# Minibinder substitutions against a PF09986 family protein

The target was a PF09986 family protein from Peptostreptococcaceae, possibly a single domain of it.

Target sequence: MKKPKKLFDKKVICPNCHTEFTTKKPISSRLRILESETDGHRIYKDTSPYLYDMNVCPICGMAFDEKLNNTLYEEDIAKLINYFSNVKDYSHYCEERKIDDAIRISRLALLIADIIDEPHTLKGVQNLKTSWLYREKGDIQNEQKYLTASKIEFEEAFESEDFEYFGLKTHVLYNILSETCRKLDLYEDAAKYYSKLFRCATTPTYMKQKAQNNWLDYNSRE

Starting binder sequence: DEKFKILFYFFLGKALKYAKKYNASKELIEEAYEFFESALNSKKSQLDALLDVIFYLKEFRVKIFQ

This is the structural model for those sequences.
């Protein structure tokens, strides 16, 4: 039986060196969601699209999320080029990926994000996505590490940024933080963010209902 | 190796600038120097060492306000 193709070749432009390159991406119409987890992570049947969220330029090694559309200053770009010019083969990251490849790429993208001082909102999302890769690998310790980093970045975003400018709605962020704090067993922070989620006027009913069940279950154990 | 040190001192500089802005304690600043020195001399890969620094820097910012 022929297996239907799950990946296609997408043309992407590197934001650092401006080289056009081709990289594998999941075919969206062939992704099948089995379950949606309460922090926004989705479990897929065959191919995890999270393996392919970050691009890596095969020429200069820039790791980036094209959906975040980051602006890079030439001075910071020059520092990145000089640092990553020693990598001998970036091209294999443009092919079919295994979970460990995706984790390496995501961690490289996090380093780059801190070098170029990307917004806390975007780093919050990038750390959260990295934690999901470790969840899929079954690495609880590293999942918790990157969930913690995501929480810190999102909390800085509340204080210093217009996170809704980057497309992250307030109730979505409260939902992510409440579920992240529950998974990290941070009781007082979890109570705080669940309360904010329940009181937020834009929070959909289905989200309040799911969050209420999770909070009641968690709180009865504490 | 020299490029690795440049990035390492770049992040240390961020920590020290933030510490000065918010009047971090001398003890917390000394802790940061010890961490950065330990990470610089670590046997981890350069990527792993720099990621440890980035994670520490996030927690360092939180500690200043405790």
């Amino acid at each position: 039986m022929k297996k239907p193709k799950k990946l296609f070749d997408k043309k992407v432009i590197c934001p650092n060196c401006h080289t056009e390159f081709t990289t594998k991406k999941p075919i969206s119409s062939r992704l099948r969601i089995l379950e949606s987890e309460t922090d926004g992570h989705r479990i897929y049947k065959d191919t995890s699209p999270y393996l392919y969220d970050m691009n890596v330029c095969p020429i200069c090694g820039m790791a980036f999320d094209e959906k975040l559309n980051n602006t890079l200053y030439e001075e910071d770009i020059a520092k990145l080029i000089n640092y990553f010019s020693n990598v001998k083969d970036y091209s294999h990251y443009c092919e079919e990926r295994k979970i460990d490849d995706a984790i390496r790429i995501s961690r490289l993208a996090l380093l780059i994000a801190d070098i170029i001082d990307e917004p806390h909102t975007l780093k919050g999302v990038q750390n959260l996505k990295t934690s999901w890769l470790y969840r899929e690998k079954g690495d609880i310790q590293n999942e918790q590490k990157y969930l913690t980093a995501s929480k810190i970045e999102f909390e800085e975003a509340f204080e210093s940024e217009d996170f809704e400018y980057f497309g992250l709605k307030t109730h979505v962020l409260y939902n992510i933080l409440s579920e992240t704090c529950r998974k990290l067993d941070l009781y007082e922070d979890a109570a705080k963010y669940y309360s904010k989620l329940f009181r937020c006027a834009t929070t959909p009913t289905y989200m309040k209902q799911k969050a209420q069940n999770n909070w009641l279950d968690y709180n009865s154990r504490e | 190796d020299e490029k690795f040190k440049i990035l390492f001192y770049f992040f240390l500089g961020k920590a020290l600038k933030y510490a000065k802005k918010y009047n971090a304690s001398k003890e917390l600043i000394e802790e940061a120097y010890e961490f950065f020195e330990s990470a610089l001399n670590s046997k981890k890969s350069q990527l792993d060492a720099l990621l440890d620094v980035i994670f520490y820097l996030k927690e360092f910012r939180v500690k200043i306000f405790q």

All structures and binding effects described here were predicted by computation, not measured at the bench.

## L50T

The binder mutant L50T ranked far worse than the starting design, which remained the template, the best design so far. L50, on binder helix 3, had rested against target L111; with threonine, no reliable binding pose emerged. A shorter, more polar side chain probably covered that leucine poorly.

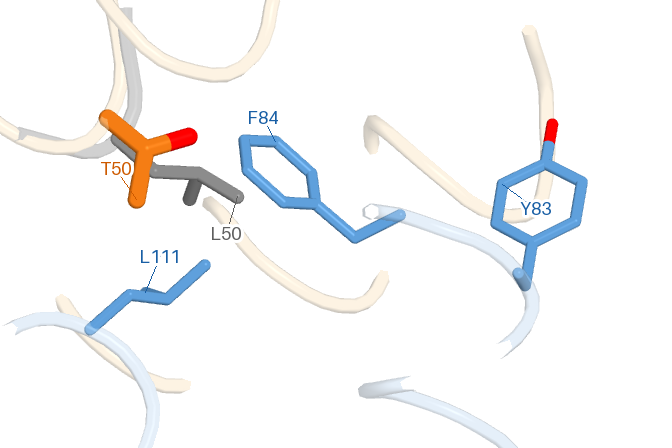
L50T near target Y83, F84 and L111, with the old side chain in gray, the new one in orange and target residues in blue. In every panel, a dashed line is a polar contact in that particular model; the text goes by what most predictions agree on, which may be fewer bonds.

## F65R

F65R, near the end of helix 3, was expected to enhance affinity greatly and became the template. Phenylalanine had made no consistent contact, whereas arginine formed salt bridges with target E156 and E159. Its length and positive charge appeared well suited to this acidic patch.

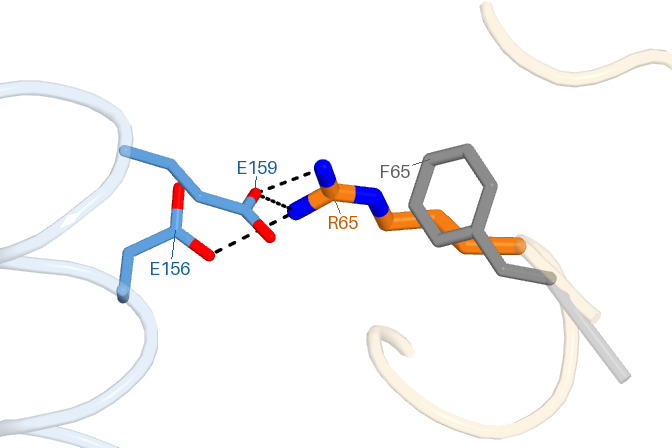
F65R with target E156 and E159.

## L50V

L50V scored far below the template and was dropped. Valine still touched target L111, but binder L47 and L51 both lost their hold on it. Hydrophobicity alone was evidently not enough: the shorter, branched side chain may have unsettled the surrounding cluster.

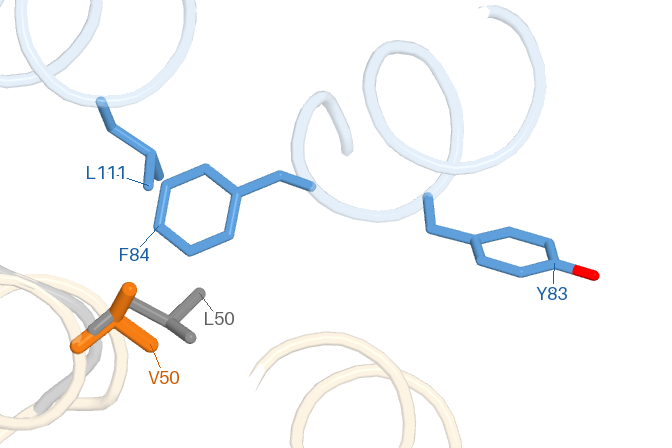
L50V beside target Y83, F84 and L111.

## L7V, F10Y, K58S and R65H

By the model, the mutant with L7V, F10Y, K58S and R65H was much less likely to bind, and it was discarded. On helix 1, V7 traded target I115 for L80 and F84, while Y10 gained a hydrogen bond to target D117. On helix 3, S58 lost lysine's salt bridges to target D114 and E153, and H65 lost arginine's to E156 and E159. Binder L51 also left target L111. The missing charge pairs were a plausible cause, though no substitution could be singled out.

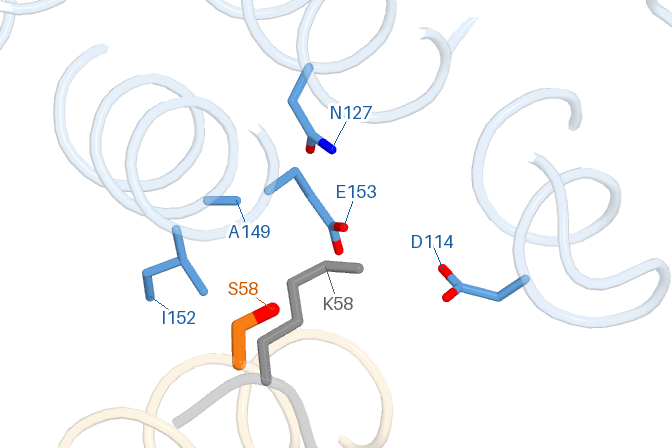
K58S among target D114, N127, A149, I152 and E153.

## F10Y, F11K, L47K and L50F

Combining F10Y, F11K, L47K and L50F gave a mutant that ranked far worse, so the template stood. The complex could not be modelled with confidence. Binder F10 had only grazed the target, but F11, L47 and L50 had all enclosed target L111. Putting lysines into this nonpolar cluster was probably costly, and the bulkier F50 may have added strain.

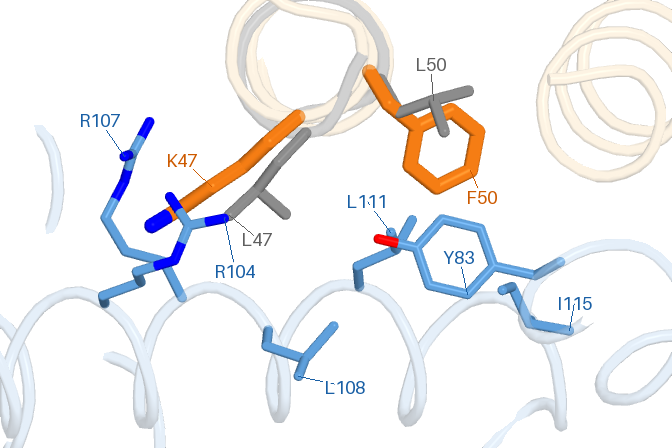
L47K and L50F laid onto the earlier pose, near target Y83, R104, R107, L108, L111 and I115.

## F10M, I54R, F55E and V62A

The mutant carrying F10M, I54R, F55E and V62A scored above the template and replaced it. M10 settled against target I115, which phenylalanine had only brushed. R54 kept isoleucine's contacts with target L111 and D114, reached L110 and added a salt bridge to D114, as suits a long aliphatic chain with a charged tip. E55 exchanged packing against target K145, Y146 and A149 for a salt bridge to R107 and a hydrogen bond to Y146. A62 retained little of valine's contact with target I152.

The pose shifted as well. Binder D48 switched from target R107 to R104, binder D52 lost target K145, and binder L47 left target L111. The new charge pairs may have helped, but the gain belonged to the whole set.

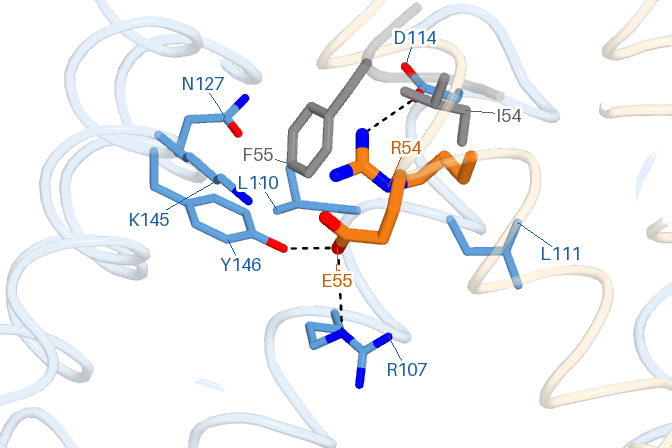
I54R and F55E with target R107, L110, L111, D114, N127, K145 and Y146.

## K14M, L47F, D48N and R61W

Together, K14M, L47F, D48N and R61W were expected to reduce affinity sharply and were not kept. No dependable pose was found. In the template, binder K14 had paired with target D117 and the D114 backbone, binder D48 with target R104, and binder R61 with target E153 and E156. Neutral replacements could not make those salt bridges. F47 also added bulk where leucine had met target Y83 and L108.

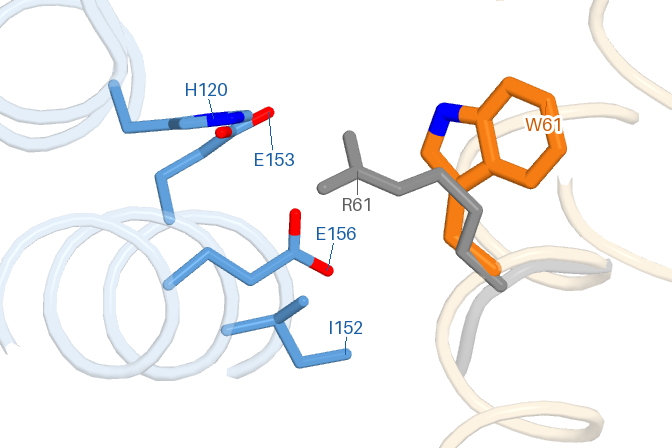
R61W laid onto the earlier pose, near target H120, I152, E153 and E156.

## F4W, L7I, D48P and R65A

The template was retained over the F4W, L7I, D48P and R65A mutant, which ranked far worse. Its placement on the target was uncertain. Binder F4 had merely skimmed target N86, while L7 had lain against target N82, Y83 and I115. Alanine could not replace R65's salt bridges to target E155 and E156, and proline removed the charge facing target R104 and may have distorted helix 3.

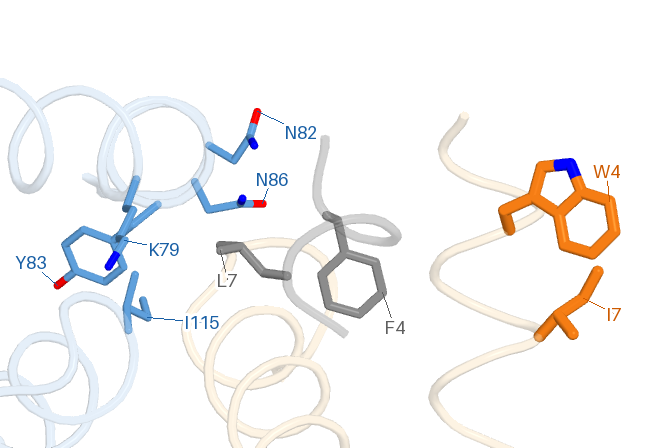
L7I and F4W laid onto the earlier pose, near target K79, N82, Y83, N86 and I115.

## Q46S, L51Y, E55T and E59Q

Q46S, L51Y, E55T and E59Q, all on helix 3, made binding far less likely by the model and were rejected. The prediction gave no convincing pose. Tyrosine may have been too large for L51's place against target R107, L108 and L111, and T55 lacked the charge to pair with R107. Binder Q46 and E59 had made more modest contacts, with target N86 and K145 respectively.

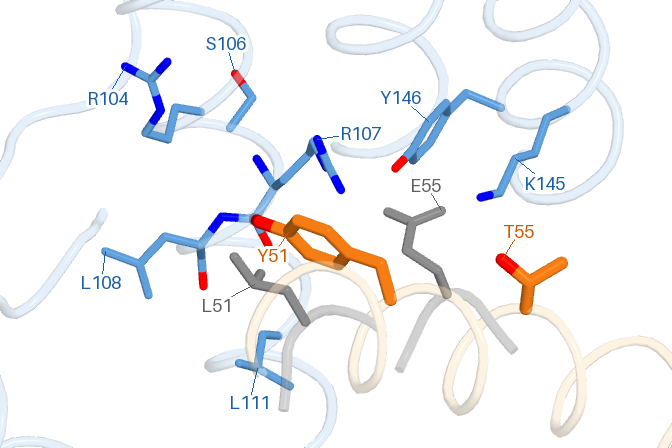
L51Y and E55T with target R104, S106, R107, L108, L111, K145 and Y146.

## A49S

A49S ranked worse and was set aside. Neither side chain made lasting contact with the target. Elsewhere, target E156 lost its salt bridge to binder R61 and gained one to binder K21. These contacts did not explain the decline, although serine's weaker preference for helices might have contributed.

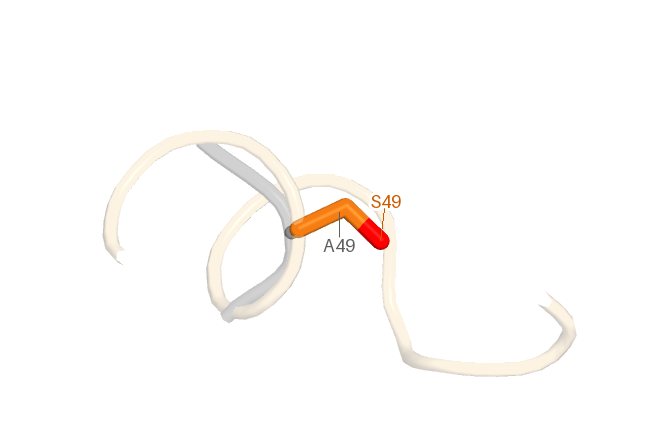
A49S, with no target residue close enough to be drawn.

## I6Q

I6Q, on helix 1, was expected to reduce affinity, leaving the template in place. Glutamine hydrogen-bonded to target N82, against which isoleucine had packed. Binder K58 also left target Y146 and A149 for salt bridges with D114 and E153, approaching the like-charged K123. The new polar contacts apparently did not repay the lost packing.

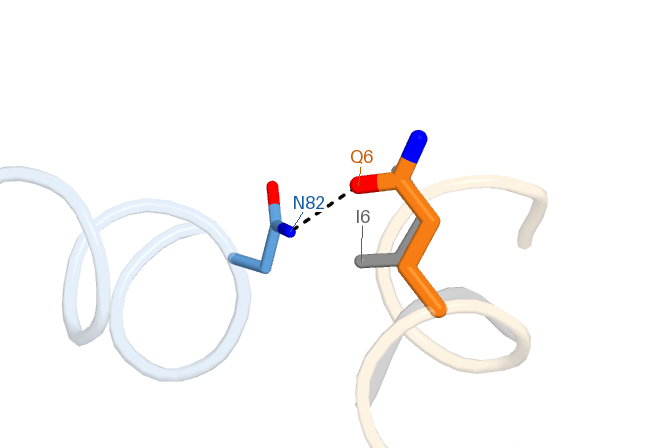
I6Q next to target N82.

## K14L, Q46E, R61E and R65K

The mutant with K14L, Q46E, R61E and R65K scored far below the template and went no further. L14 lost lysine's bonds to target D114 and D117, and binder M10 and F11 slipped off target I115. E61 lost arginine's salt bridges, plausibly repelled by target E153 and E156. K65 kept a positive charge yet only brushed target I152 and E156, hinting that arginine's reach mattered. E46, like glutamine, hardly met target N86.

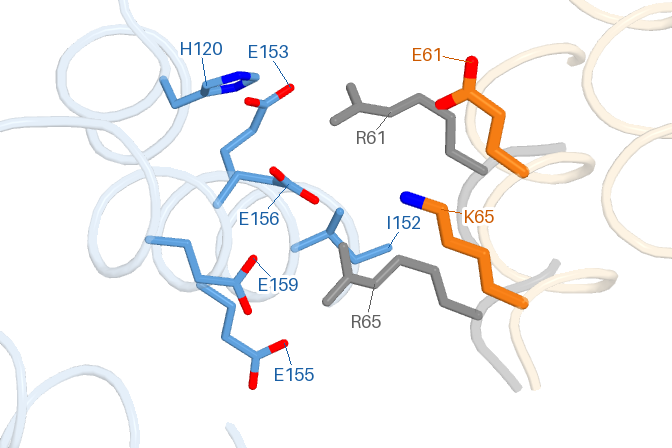
R65K and R61E near target H120, I152, E153, E155, E156 and E159.

## K3E, Q46S, L50N and R54K

With K3E, Q46S, L50N and R54K, the binder ranked far worse, and the template was unchanged. No trustworthy complex was predicted. N50 put a polar group where leucine had covered target L111, echoing L50T. Lysine may also have been a poor stand-in for R54 along target L110, L111 and D114, and E3 reversed a charge beside target N82. Q46 had made little contact to lose.

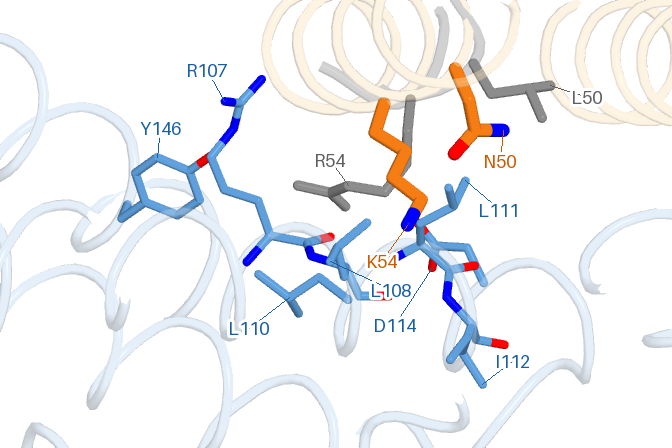
R54K and L50N laid onto the earlier pose, near target R107, L108, L110, L111, I112, D114 and Y146.

## M10F, R54V, E55F and A62V

M10F, R54V, E55F and A62V yielded a mutant less likely to bind, by the model, and it was not adopted. It restored the starting residues at 10, 55 and 62, and the pose shifted. F10 still met target I115 and V62 regained I152. V54 touched only target D114, without a salt bridge, while F55 lay against target K145 and Y146 and no longer paired with R107. This again suggested that charges suited 54 and 55, without isolating either.

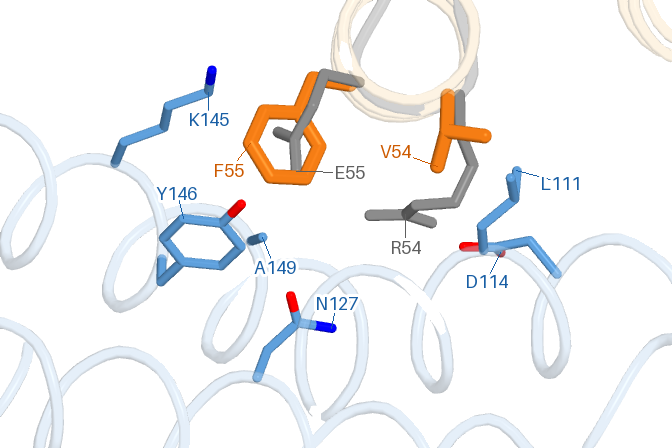
R54V and E55F, with the old binder laid onto the new pose, near target L111, D114, N127, K145, Y146 and A149.

## K21R

K21R, on helix 1, scored level with the template, which was kept. Arginine preserved lysine's salt bridge to target E159 and added one to E156, and binder Y22 gained a hydrogen bond to E156. Binder R61 lost that same glutamate, so the changes may have cancelled out.

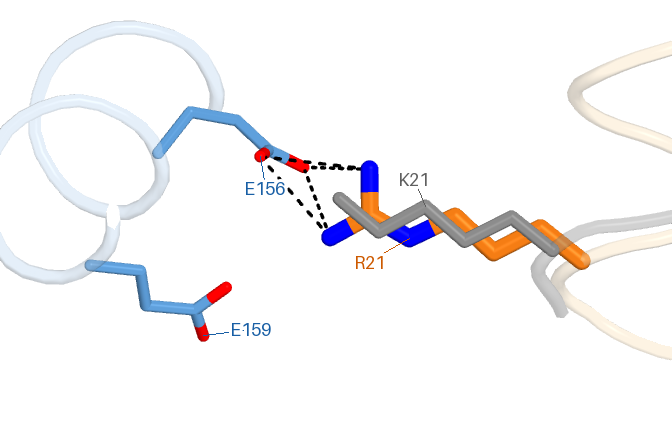
K21R with target E156 and E159.

## E2I

E2I left predicted affinity essentially unchanged and was not carried forward. Neither residue, at the start of helix 1, engaged the target consistently, which probably explained the tolerance.

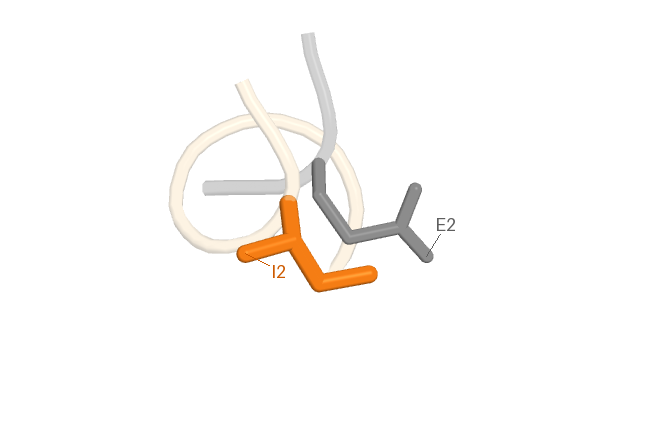
E2I, with no target residue near enough to be shown.

## The final design

The best design carried F65R together with F10M, I54R, F55E and V62A. It ranked far better than the start, and its interface was predicted with confidence.

Final binder sequence: DEKFKILFYMFLGKALKYAKKYNASKELIEEAYEFFESALNSKKSQLDALLDVREYLKEFRAKIRQ

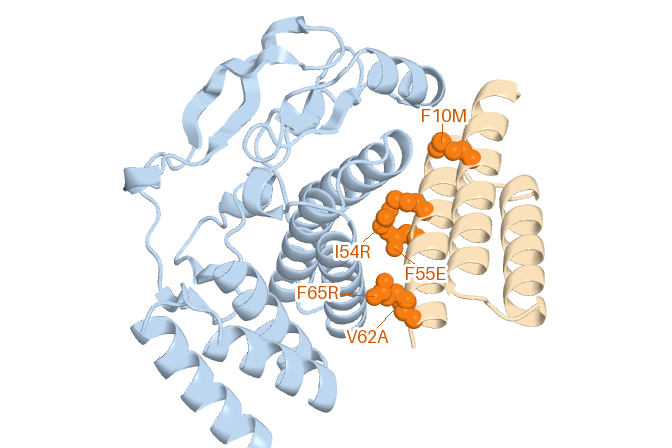
The final complex, with the target in pale blue, the binder in pale orange and side chains that differ from the start as orange spheres.

## What the target wants from a binder

The predictions favored a nonpolar core over target Y83, L108, L111 and I115, supplied by binder L7, M10, F11, L47, L50 and L51. Position 50 preferred leucine to both valine and threonine, and position 6 preferred isoleucine to glutamine against target N82.

Around that core, they favored complementary charges. Arginine at binder 65, facing the acidic stretch from target E155 to E159, gave the only gain traced to a single substitution. Binder R61 and K21 served the same acidic face, with arginine equally acceptable at 21. Binder K14 and R54 met target D117 and D114, while binder D48 and E55 paired with target R104 and R107. Support for K14, D48, R54, E55 and R61 came from combined substitutions and was less certain.

The predictions argued against shrinking the core side chains or making them polar, and against removing or reversing the surrounding charges. An added hydrogen bond or salt bridge did not guarantee a better rank, and a position without target contact could be tolerant, as at 2, or sensitive, as at 49.